Client: The target is the DUF7716 domain-containing protein from Pseudomonas agarici: MKKYEKILDLIKENSKIQWDSAIFCNLKSWENEPENCEIIILEGDDELEDLGDIYNHIPKLALSLNVRQLLDIETLRSVIAAQNKVNPKSGVYDYVHAINHYREYDSFFELDPN

The starting minibinder is: RNFHFEPGEMKRIVVEEEELGKVLRELAEYGERLTRRHPNYVLMINVRRKPDGRYIIFVKKVTKAYLEIFRELQ

Backbone model:
Amino acid sequence: MKKYEKILDLIKENSKIQWDSAIFCNLKSWENEPENCEIIILEGDDELEDLGDIYNHIPKLALSLNVRQLLDIETLRSVIAAQNKVNPKSGVYDYVHAINHYREYDSFFELDPN
Amino acid sequence: RNFHFEPGEMKRIVVEEEELGKVLRELAEYGERLTRRHPNYVLMINVRRKPDGRYIIFVKKVTKAYLEIFRELQ
Repeated sequence: MKKYEKILDLIKENSKIQWDSAIFCNLKSWENEPENCEIIILEGDDELEDLGDIYNHIPKLALSLNVRQLLDIETLRSVIAAQNKVNPKSGVYDYVHAINHYREYDSFFELDPN
Repeated sequence: RNFHFEPGEMKRIVVEEEELGKVLRELAEYGERLTRRHPNYVLMINVRRKPDGRYIIFVKKVTKAYLEIFRELQ
């Protein structure tokens, strides 16, 4: 398990995260103040497949920390790369918008046709 | 079989070695139906063998643009 104080910290170091990891946060905190939302990384099968809620596929660690999945790490990497193609000078709010767009539409902001 | 994907969801399916081929065929058939219905989407499937001899299948619904970016990141 890894922790980041905010999404930009994860974005800077995303290449160092194990490929089979997933990104968790308190989704209310993400909705209200995404730039300062604490980010939890659950790493690999040991953390992600040790379920506390089997019906909803929620890991025990996620339940205990009251966090839910935002994206998997590979999807985050692709979203960031896509956003950098759209705007090479992207800031935190551009990445937040791109993440939220992907979570809603299962496609990239601007790069994917509608 | 019906596979439901939330946006951005990556499914992890743990299978015994004996079931791996069957599950992969079911996923491939679903993937063909998905792409036929939504030509911009495909299933991306990766398989890893666990230390205990079982397999874990990682599967997600992605766009063709996603595949291009994913290959560039390799």

Consultant: All structures and binding effects discussed here are computed predictions, not measurements.

Client: The first design changes the binder's T to V at position 63 and E to D at position 72. T63 touches target S107 and hydrogen-bonds to D112; E72 pairs with target K85. What would you expect this to do to binding?

Consultant: Probably weaken it greatly, so the starting sequence remains the baseline. The binder shifts and both polar links disappear. Valine has no hydroxyl, and aspartate may be too short to reach K85.

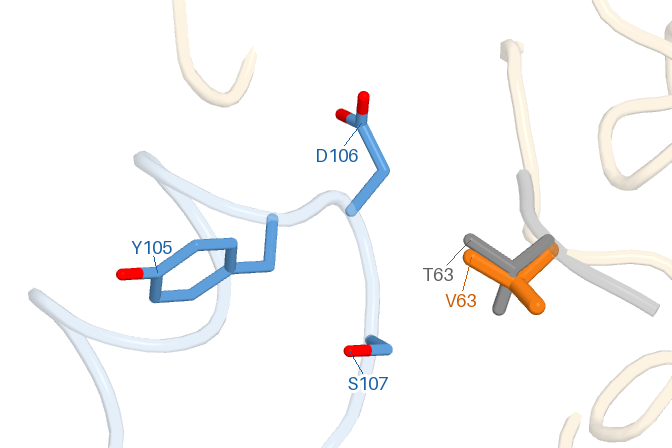
T to V at position 63 near target D106 and S107, with the old binder overlaid on the new pose (old side chain gray, new orange, target blue). Dashes in these pictures mark polar contacts in a single prediction; the discussion ignores those that don't recur across predictions.

Client: Take K to H at position 61 and Y to L at position 66. K61 pairs with target D106; Y66 rests on target T75, S78, Y102 and F108. Does this retain, exceed or fall short of baseline binding?

Consultant: It is predicted to retain it, and the baseline stays. In a shifted pose, H61 meets target Y102, Y105 and F109, and L66 meets S78, V79 and Y102, perhaps offsetting the lost contacts.

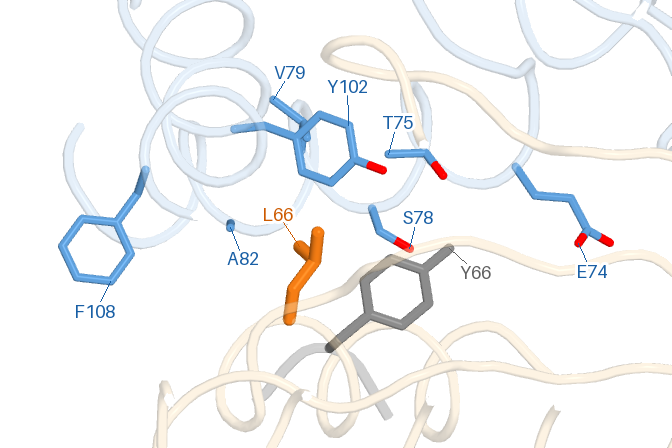
Y to L at position 66, with target S78, V79 and Y102.

Client: Suppose the binder carries I to L at position 69 and L to V at position 73. These helix residues cover target S78, A82, K85 and F108, and R77 and A81, respectively. Would binding get stronger?

Consultant: No, it is predicted to weaken sharply. L69 trades S78 for A81, while V73 reaches only R77. Both remain hydrophobic, so shape probably matters here.

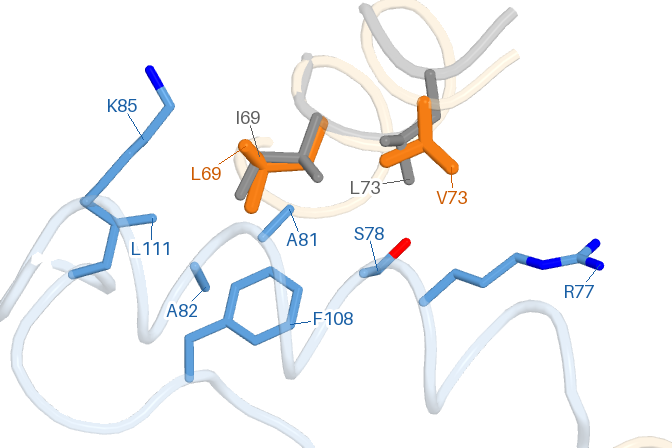
I to L at position 69 and L to V at position 73, with target R77, S78 and A81.

Client: Would Y to W at position 66 with I to F at position 69 mature affinity? Both original residues touch target S78 and F108.

Consultant: No, predicted affinity erodes. W66 hydrogen-bonds to target Y102 and F69 reaches L111, but the binder moves, losing hydrogen bonds to D106. The larger rings may not fit the original pose.

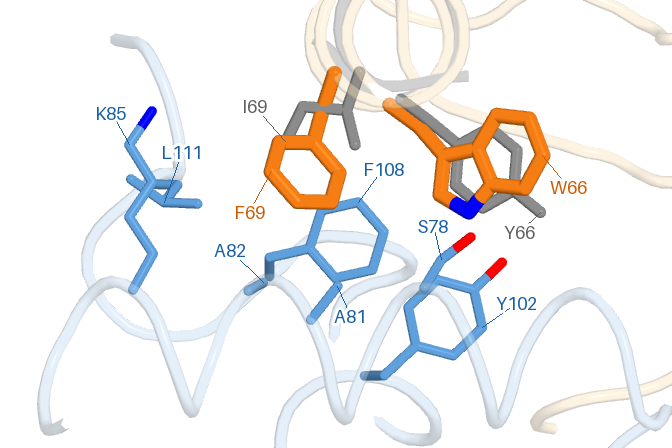
Y to W at position 66 and I to F at position 69, old binder overlaid on the new pose, with target Y102, F108 and L111.

Client: Binder R12 touches target L48, pairs with E49 and bonds to D20's backbone; binder A65 touches F108. Briefly: R to L at position 12, A to N at position 65, and binding?

Consultant: The prediction is that they impair it. The pose shifts, with L12 against target D45 and L48, and N65 against L111. Leucine plausibly suits this acidic patch less than arginine.

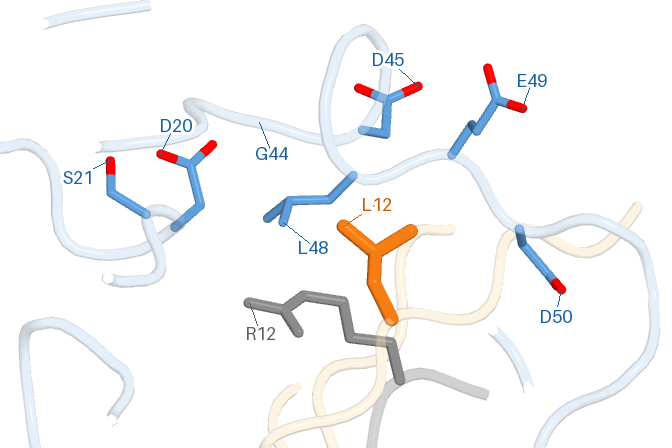
R to L at position 12, with target D20, D45, L48 and E49.

Client: What do you expect from T to R at position 63 and I to A at position 69? T63 bonds to target D112, and I69 lies against S78, A82, K85 and F108.

Consultant: Probably much weaker binding. In a displaced pose, R63 bonds to the backbone of target Y105 and D106 instead, and A69 only grazes F108. Lost packing and the missing D112 bond may both contribute.

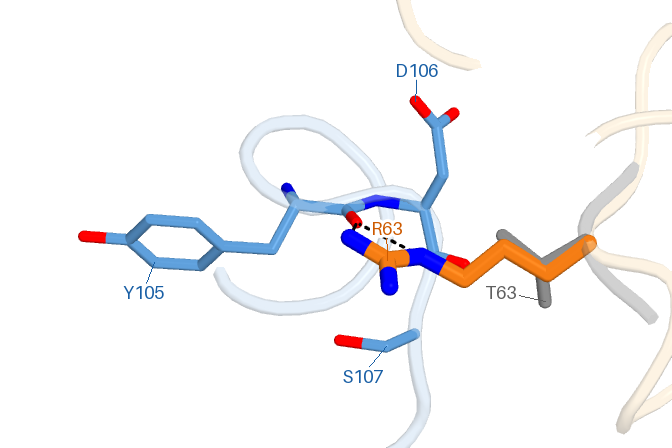
T to R at position 63, old binder overlaid on the new pose, with target Y105, D106 and S107.

Client: How does R to E at position 48 with K to R at position 60 compare with the baseline? R48 lies on target W19; K60 pairs with target D72 and E74 and bonds to T75.

Consultant: Its predicted binding falls short. E48 still touches W19, and R60 keeps both salt bridges but not the T75 bond. Adding negative charge near an acidic surface may also hurt.

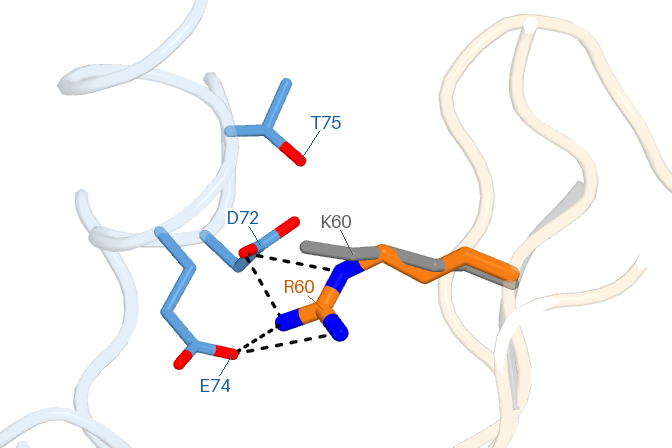
K to R at position 60, with target D72, E74 and T75.

Client: Binder N46 has no stable target contact, while Y66 sits on target T75, S78, Y102 and F108. With N to R at position 46 and Y to F at position 66, would binding get stronger?

Consultant: Yes, it is predicted to, and this becomes the baseline. R46 lies on target W19 and pairs with E74, while F66 keeps tyrosine's partners. The added salt bridge is a plausible cause, though neither replacement is isolated.

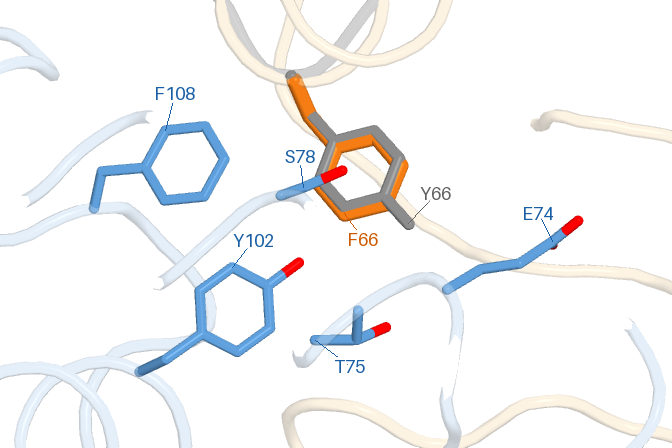
Y to F at position 66, with target T75, S78, Y102 and F108.

Client: Would E to I at position 9 with Y to F at position 41 mature affinity? E9 has no lasting target contact; Y41 bonds to the backbone of target Y105 and D106.

Consultant: Yes, predicted affinity rises greatly, making this the baseline. I9 packs against target Q69, and F41 rests on D106 without the hydrogen bonds. Binder G8 now bonds backbone to backbone with target D72, and binder M10 gains W19 and D20. That loop may settle better, helped by shedding a negative charge.

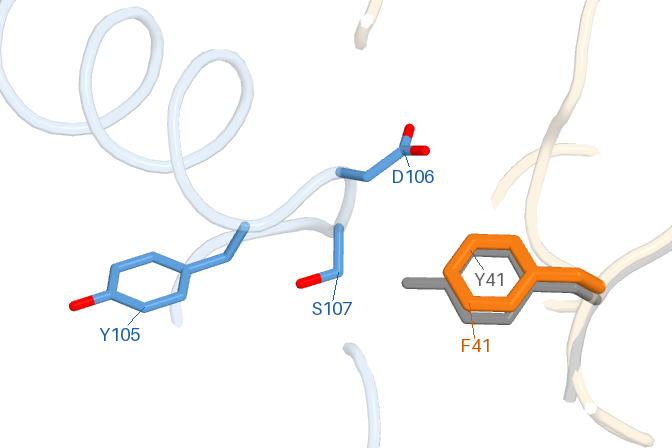
Y to F at position 41, with target Y105, D106 and S107.

Client: Binder M10 now touches target W19, D20 and D72, and K60 pairs with target D72 and E74. Briefly: M to H at position 10, K to N at position 60, and binding?

Consultant: They are predicted to impair it. H10 bonds to D72 but leaves W19 and D20, and N60 loses steady contact. One new hydrogen bond probably cannot repay that packing and two salt bridges.

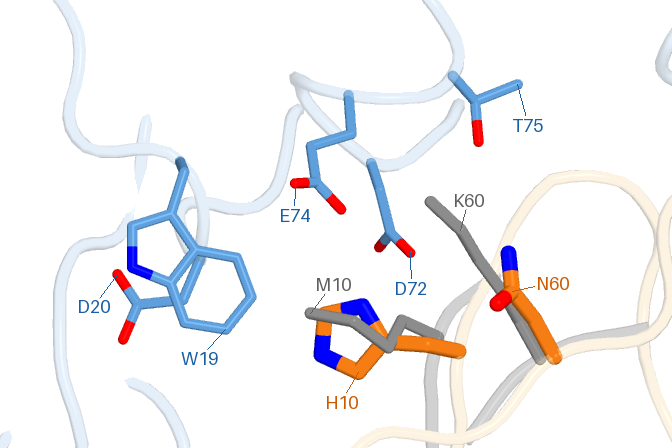
M to H at position 10 and K to N at position 60, with target W19, D20, D72 and E74.

Client: What should A to I at position 65 and I to V at position 69 do to binding? Both original residues touch target F108, with I69 also on S78 and A82.

Consultant: Probably nothing, so the baseline holds. I65 adds target L111 and D112 while V69 gives up A82, so gain and loss may cancel.

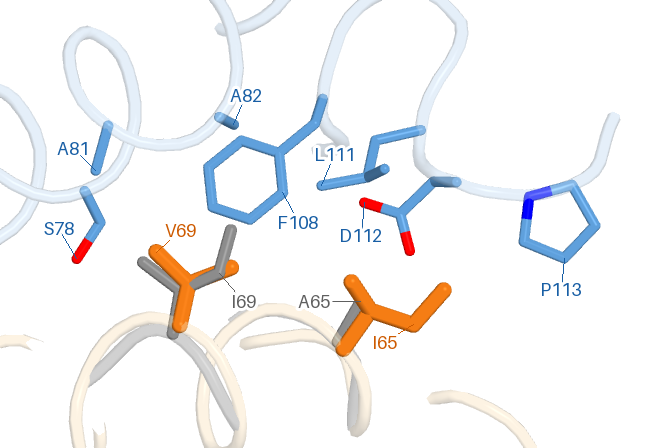
A to I at position 65 and I to V at position 69, with target A82, F108, L111 and D112.

Client: How does R to V at position 46 with F to W at position 66 compare with the baseline? R46 engages target W19 and E74; F66 covers T75, S78, Y102 and F108.

Consultant: It falls short in predicted binding. W66 keeps those partners and adds a bond to T75, but V46 retains only W19. The lost salt bridge or tryptophan's bulk could be responsible.

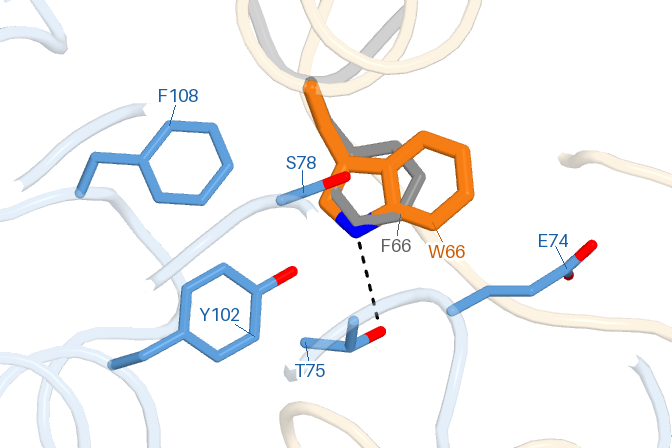
F to W at position 66, with target E74, T75, Y102 and F108.

Client: With F to H at position 41 and R to Y at position 46, would binding get stronger? F41 rests on target D106, and R46 on W19, paired with E74.

Consultant: No, it is expected to weaken. H41 bonds to D106's backbone and Y46 to E74, while binder M10 loses W19. A neutral hydrogen bond may be a poor substitute for the charge pair.

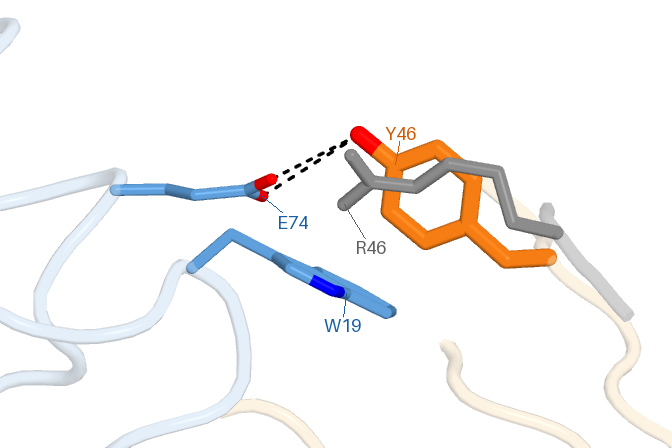
R to Y at position 46, with target W19 and E74.

Client: Would T to E at position 63 with F to S at position 66 mature affinity? T63 bonds to target D112, and F66 spans T75, S78, Y102 and F108.

Consultant: No, predicted affinity erodes severely. E63 just brushes target D106 and S107, and S66 keeps only F108. Nearby aspartates probably repel glutamate, and serine likely leaves a hydrophobic gap.

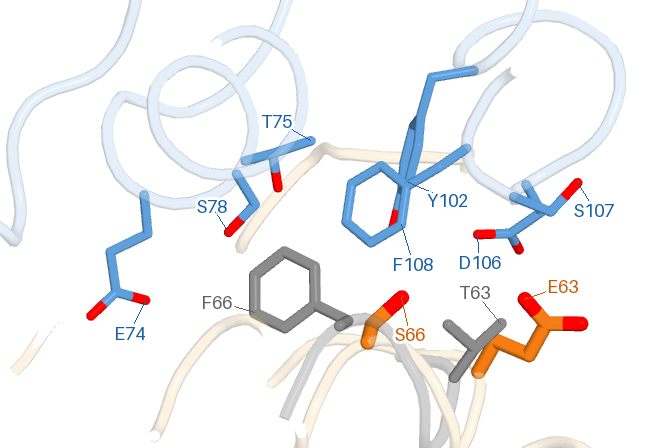
T to E at position 63 and F to S at position 66, with target Y102, D106, S107 and F108.

Client: Binder R46 pairs with target E74, and binder E72 with target K85. Briefly: R to N at position 46, E to Q at position 72, and binding?

Consultant: They impair predicted binding. N46 touches only target W19, and Q72 holds K85 by a hydrogen bond. Giving up both salt bridges is the likely cost.

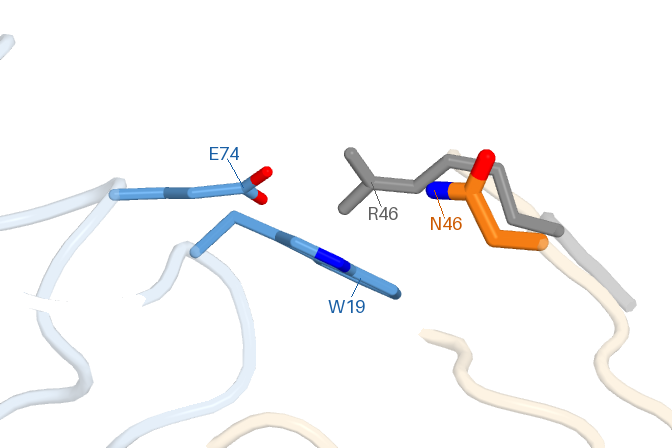
R to N at position 46, with target W19 and E74.

Client: What do you expect from K to R at position 61 and T to S at position 63? K61 pairs with target D106; T63 touches S107 and bonds to D112.

Consultant: Probably no change in binding, and the baseline stays. R61 keeps the salt bridge and S63 the hydrogen bond, suggesting that charge and hydroxyl matter more here than exact shape.

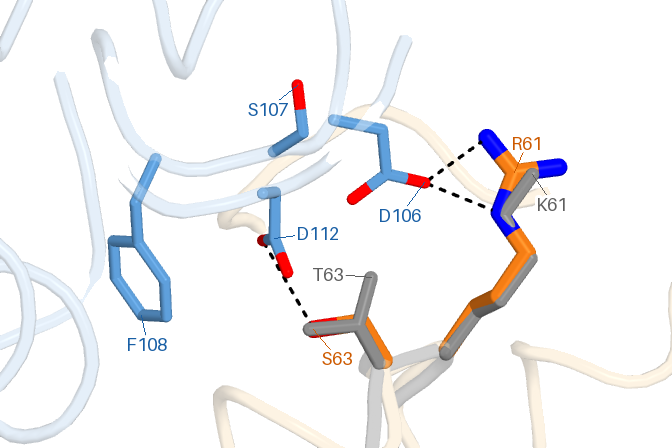
K to R at position 61 and T to S at position 63, with target D106, S107 and D112.

Client: Which design is best overall, and what does this target want?

Consultant: The best carries E to I at position 9, Y to F at position 41, N to R at position 46 and Y to F at position 66. It has a confidently modelled interface and far better predicted binding than the start: RNFHFEPGIMKRIVVEEEELGKVLRELAEYGERLTRRHPNFVLMIRVRRKPDGRYIIFVKKVTKAFLEIFRELQ

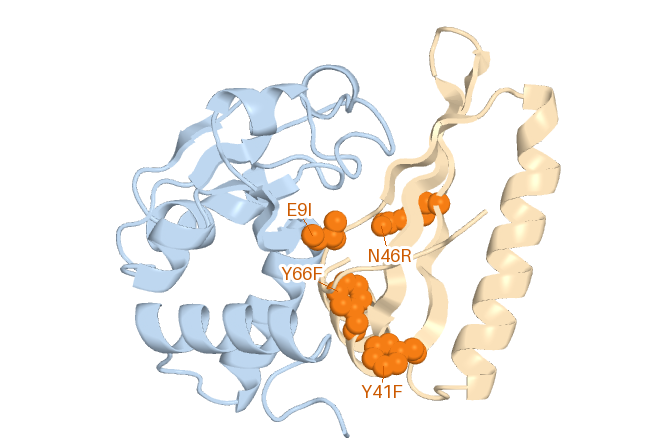
The final complex, target pale blue and binder pale orange, with side chains that differ from the start as orange spheres.

Consultant: Replacements come in pairs, so individual preferences are inferences. The predictions favor positive binder residues facing the target's acids: R46 and K60 at E74 and D72, R12 near D45, and lysine or arginine at 61 for D106. They also favor binder E72 opposite target K85, and a small hydroxyl side chain at 63 for D112.

For packing, they favor binder I9 on target Q69, M10 on W19, F41 on D106, and F66, I69 and L73 along the target's helical surface and F108. Leucine at 66 and valine at 69 appear tolerable alongside their partner replacements. The predictions argue against acids at 48 or 63, neutral residues at 46 or 60, tryptophan or serine at 66, and alanine, leucine or phenylalanine at 69.